User: What is the target? Here are the starting sequences.

Target: MFIVGGFNVYPAEIENVLRQHPAVNESAVVGVDDELMGSVGRAYVALLHDADPMPGADDLAAFCKTRLANYKVPRSFVIVNDFPRNSTGKVLKSKL

Minibinder: SREKREALERAEKIYELAKRVNKSERVFRFAERAISKIKGDEIDARKFRDLIESMLEELEEEERRRRRRRSQ

Reply: It is an AMP-binding enzyme from Micrococcales, possibly just one domain. The site spans the target's strand and loop residues I3 to F7, a loop carrying E35, L36 and M37, and A69 with the helical N70 and Y71. The 72-residue binder meets it mainly through helices 2 and 3. Every structure here is computed, as is every verdict on whether binding rises, falls or holds; nothing is measured.

User: How does F30->I + L51->W in the binder fare?

Reply: It is predicted to bind far worse than the starting design, our baseline. F30 in helix 2 lies against target G5, L36 and M37, and L51 in helix 3 against target M37 and Y71. No reliable complex emerges, so neither substitution can be singled out.

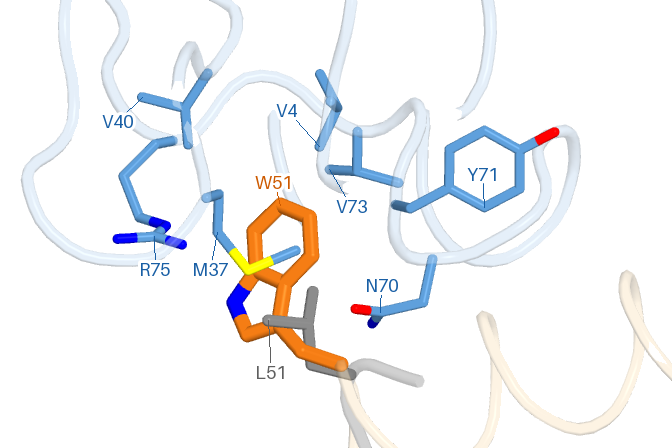
L51->W near target M37, N70 and Y71, with the old side chain gray, the new one orange and target residues blue. Here and below, any dashes link polar atoms that lie close in one sampled model; the text counts only contacts that most of the models share.

User: And A11->L + R33->K?

Reply: The modelled interface improves, and this design becomes the baseline. Position 11, in helix 1, has no lasting target contact either way. In helix 2, K33 still touches target L36, but hydrogen-bonds to the backbone of E35, where R33 used that of L36. Binder D50, L51 and S54 gain contacts with target N70, while K37 and I43 leave target L36. Which substitution helps is unresolved.

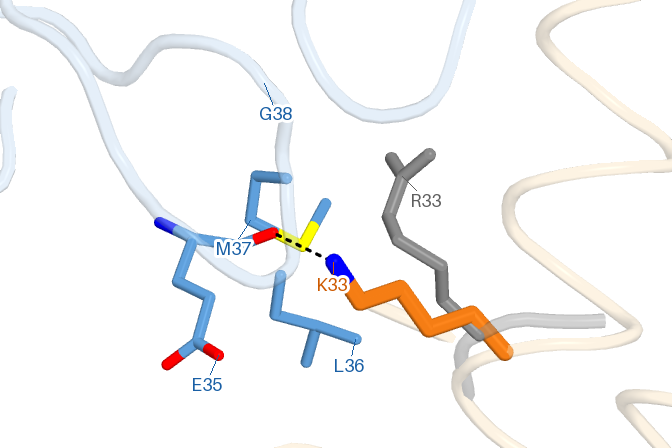
R33->K beside target E35, L36 and M37.

User: What about F30->P + E58->K?

Reply: Predicted binding is much worse, with no dependable placement of the binder. Proline removes the F30 ring and may disturb helix 2, while lysine reverses a helix 3 charge beside target F7 and Y71. Either could be responsible.

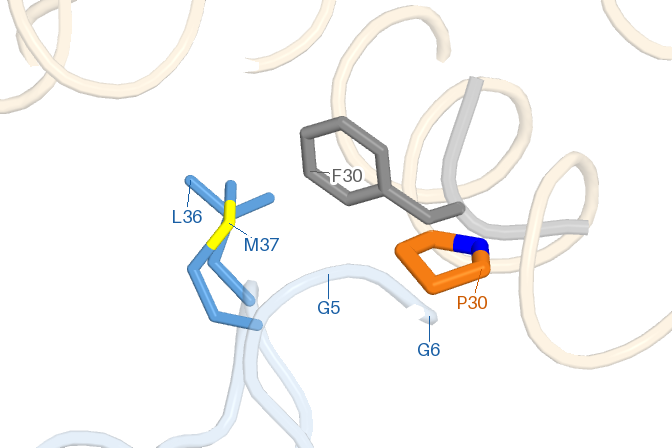
F30->P near target G5, G6, L36 and M37.

User: What does D50->Y do?

Reply: It is predicted to bind worse. D50 in helix 3 rests against target N70, which tyrosine only grazes. Despite new contacts elsewhere, a short polar side chain seems to suit this neighbor better than a large ring.

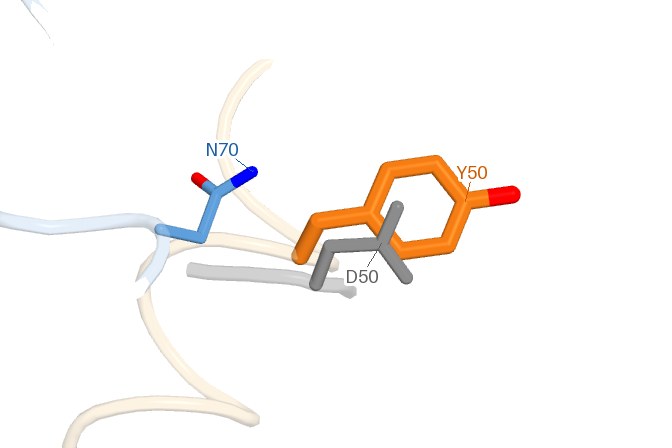
D50->Y beside target N70.

User: And E58->I?

Reply: The modelled interface deteriorates sharply. Isoleucine still touches target F7 and Y71, so local contacts don't explain it. Elsewhere, binder K33 loses its hydrogen bond to target E35, D50 leaves target N70 and S54 leaves target A69, suggesting a shifted fit.

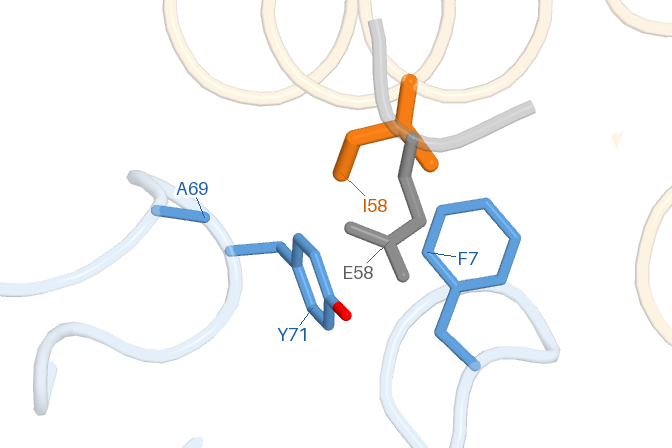
E58->I near target F7, A69 and Y71.

User: How about S54->A?

Reply: This design is predicted to bind far worse. S54 in helix 3 touches target A69 and N70 and hydrogen-bonds to the Y71 backbone. Alanine, lacking the hydroxyl, keeps only the N70 contact. Binder D50, L51 and M55 also lose contacts with target N70 or Y71, so serine may position this whole stretch.

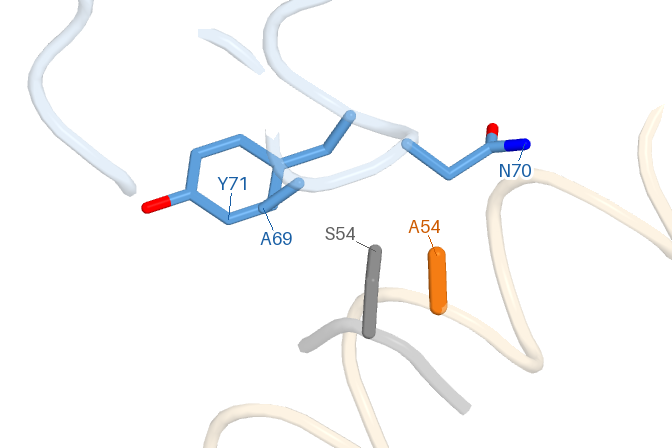
S54->A beside target A69, N70 and Y71.

User: What happens with L51->N + L59->M?

Reply: The modelled interface deteriorates greatly. N51 keeps target M37 and hydrogen-bonds to N70, but loses Y71. M59, in helix 3, touches target F7 as leucine does. Binder K37 also loses its salt bridge to target E35. A polar amide may suit the nonpolar M37 and Y71 surface poorly, though the substitutions aren't separated.

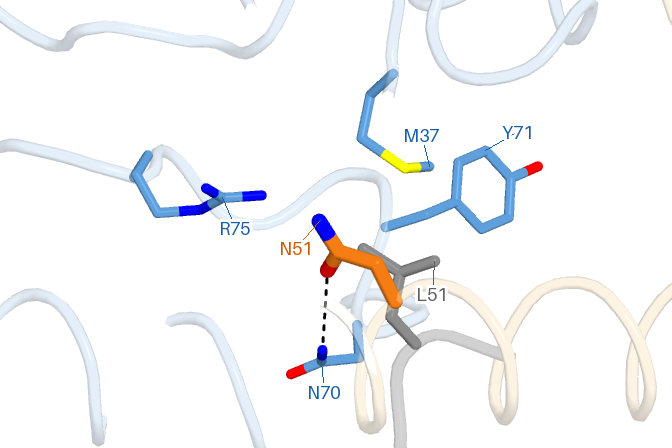
L51->N near target M37, N70 and Y71.

User: And F30->Y + K37->N?

Reply: It is predicted to bind much worse, and its pose cannot be trusted. Tyrosine adds a hydroxyl where F30 meets nonpolar target side chains, and neutral asparagine cannot replace the salt bridge from helix 2 to target E35. Both are plausible costs.

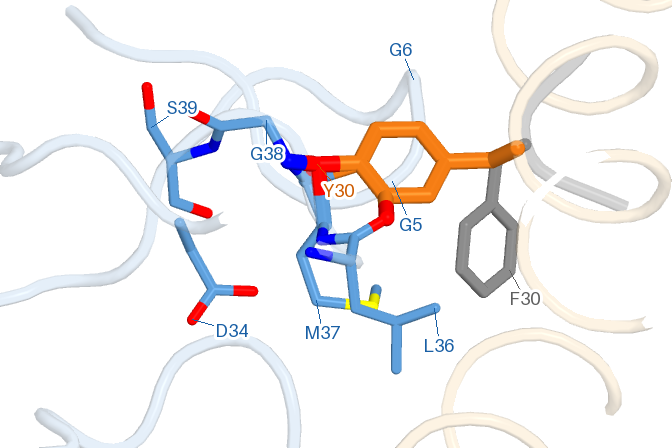
F30->Y near target G5, L36 and M37.

User: What about D50->S + S54->A?

Reply: The modelled interface deteriorates severely, leaving no credible complex. Both original residues touch target N70. Since S54->A alone already causes a large predicted loss, this says little about serine at 50.

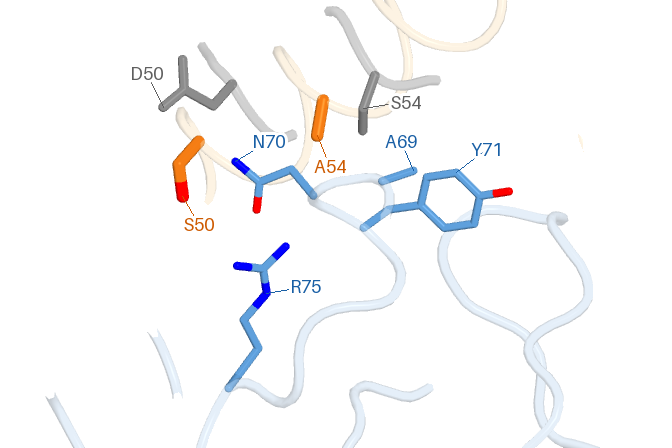
D50->S + S54->A near target A69, N70 and Y71.

User: What does F30->A do?

Reply: Predicted binding is far worse. Alanine retains target G5 but no longer reaches L36 or M37. The binder's K33 hydrogen bond and K37 salt bridge to target E35 also disappear. The phenyl ring probably holds helix 2 against this loop through hydrophobic contact.

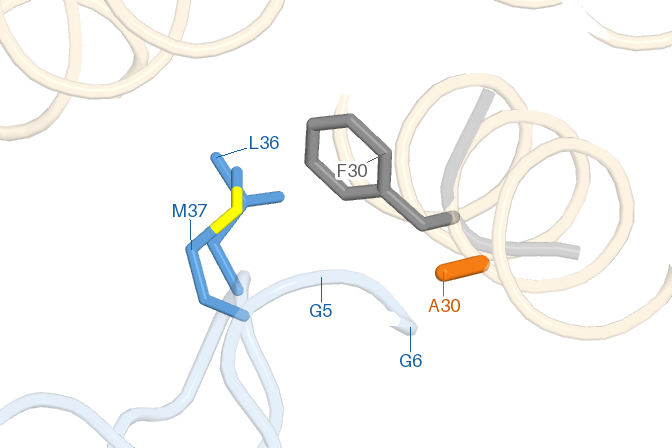
F30->A near target G5, L36 and M37.

User: And K33->N + S54->L?

Reply: This pair is predicted to bind much worse, with no convincing pose. Asparagine may be too short to reach the target's E35 backbone, and leucine puts bulk in place of the hydroxyl that bonds to target Y71. Their shares are unknown.

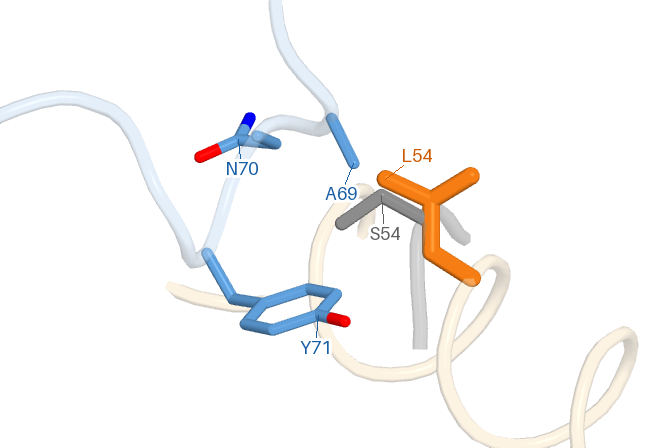
S54->L beside target A69, N70 and Y71.

User: How does F30->M + L51->A fare?

Reply: The modelled interface deteriorates. M30 touches only target G5, giving up L36 and M37. A51 keeps target Y71 and the backbone hydrogen bond to N70, but loses M37. Binder F48 and M55 now reach target M37, which may explain why the loss is milder than with F30->A.

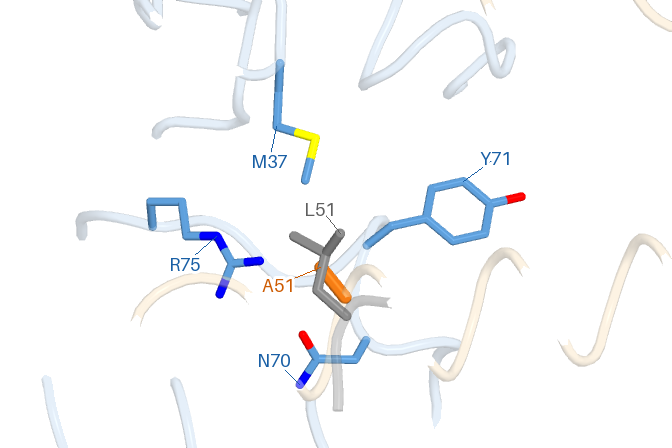
L51->A near target M37, N70 and Y71.

User: What about V27->W + A34->I?

Reply: It is predicted to bind far worse and finds no trustworthy position. In helix 2, V27 fits against target G6 and F7, while A34 just brushes target L36. Both replacements are larger, so crowding at either spot is possible.

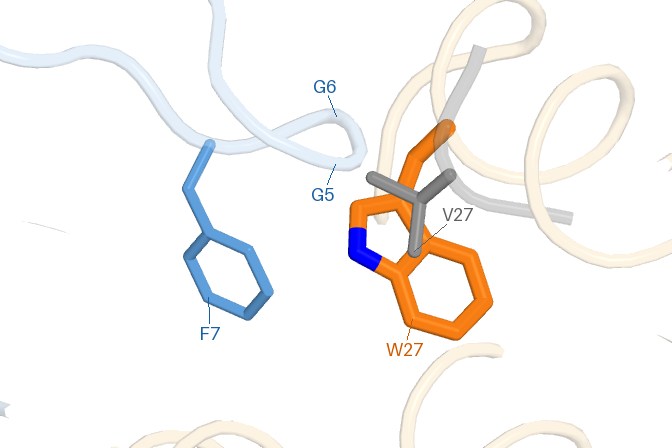
V27->W beside target G5, G6 and F7.

User: And L51->M + S54->H?

Reply: The modelled interface deteriorates heavily. M51 keeps target M37 and Y71 but lacks the backbone hydrogen bond to N70. H54 still touches target A69 and N70, bonding to the N70 backbone instead of Y71's, and binder D50 leaves N70. The altered polar geometry may matter, but neither substitution is isolated.

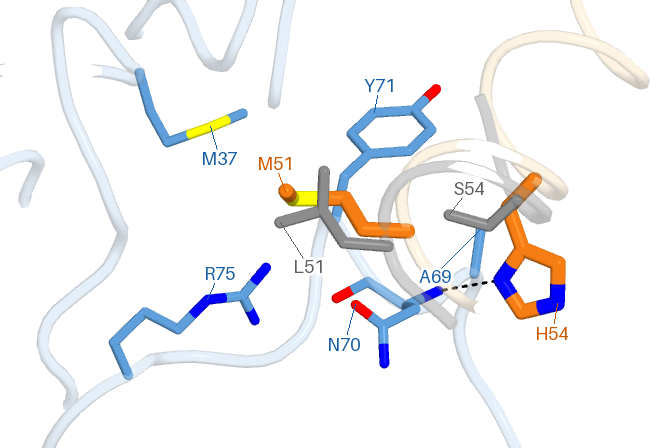
L51->M + S54->H near target M37, A69, N70 and Y71.

User: What does S54->T do?

Reply: It is predicted to bind much worse. Threonine touches target N70 and Y71, yet loses A69 and the hydrogen bond to the Y71 backbone. Binder L51's bond to target N70 goes too. A hydroxyl is apparently not enough; the extra methyl may prevent it from lining up.

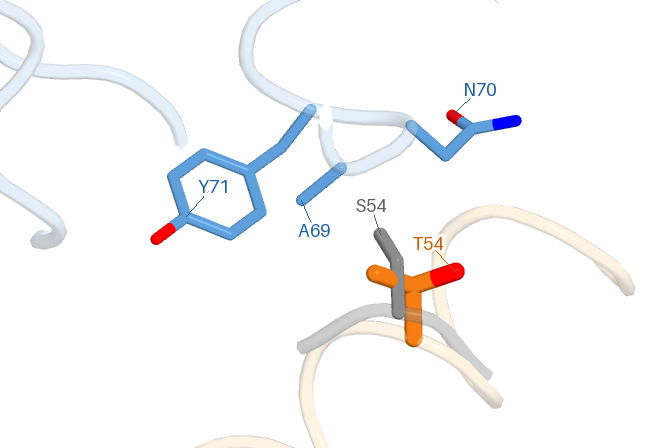
S54->T beside target A69, N70 and Y71.

User: How about L59->D?

Reply: The modelled interface deteriorates drastically, with no reliable binding arrangement. L59 lies against the ring of target F7. A short, charged aspartate probably cannot supply that hydrophobic contact and is costly to shield from water.

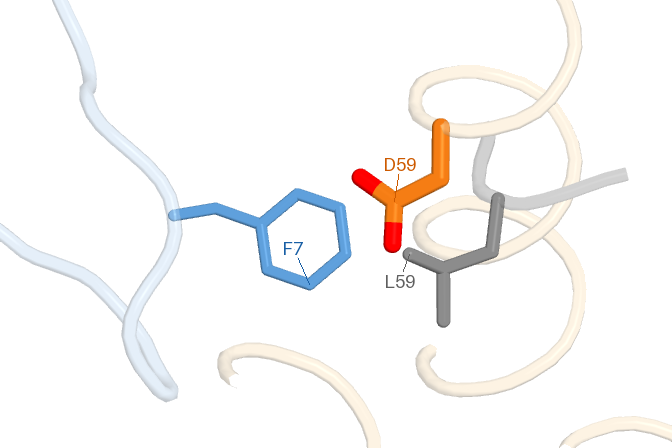
L59->D beside target F7, with the variant overlaid on the earlier design's pose.

User: And E61->R?

Reply: This design is predicted to bind better and becomes the baseline. Neither glutamate nor arginine at this helix 3 position makes a lasting target contact, so contacts don't explain the gain. An effect on overall charge or helix stability is only a guess.

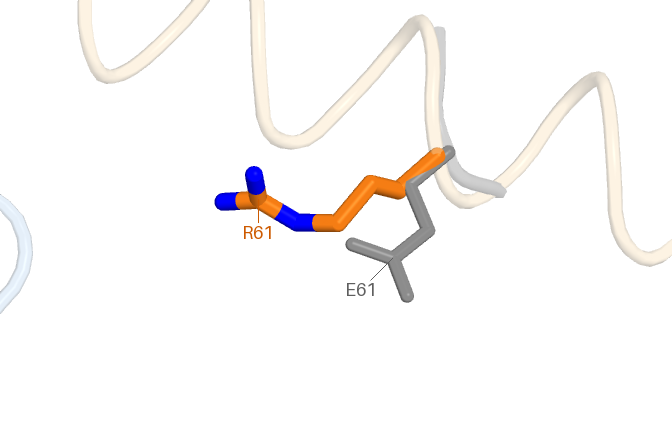
E61->R, with no target residue close enough to be drawn.

User: Which design comes out best overall?

Reply: The one carrying A11->L + R33->K + E61->R. It is predicted to bind far better than the start, with a confidently modelled interface.

Final sequence: SREKREALERLEKIYELAKRVNKSERVFRFAEKAISKIKGDEIDARKFRDLIESMLEELEREERRRRRRRSQ

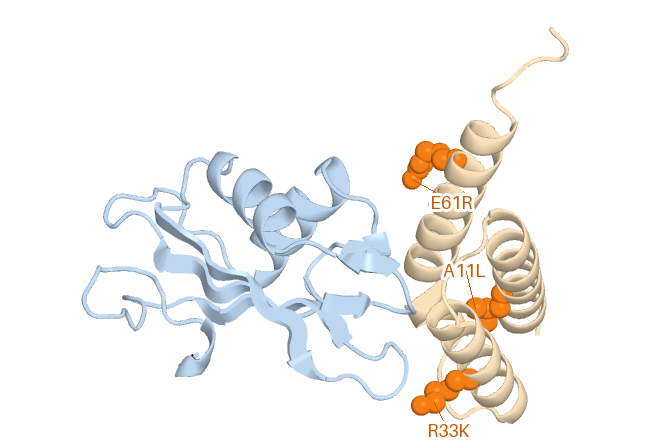
The final complex, with the target pale blue, the binder pale orange and side chains differing from the start as orange spheres.

User: What does this target want from a binder?

Reply: The predictions favor hydrophobic contacts bordered by precisely placed polar groups. Single substitutions support the binder's phenylalanine at 30 against target G5, L36 and M37, and leucine at 59 against target F7. They also support serine at 54 bonding to the target's Y71 backbone, aspartate at 50 beside target N70, and glutamate over isoleucine at 58.

The best model also uses compact V27 against target G6 and F7, nonpolar L51 and M55 around target Y71, and lysines at 33 and 37 for the backbone and charge of target E35. None of these is tested alone. Away from the interface, arginine at 61 is favored, and leucine at 11 comes along with K33.

The predictions argue against shrinking F30 to alanine, putting a large ring at 50 or an acid at 59, and replacing S54, even with threonine.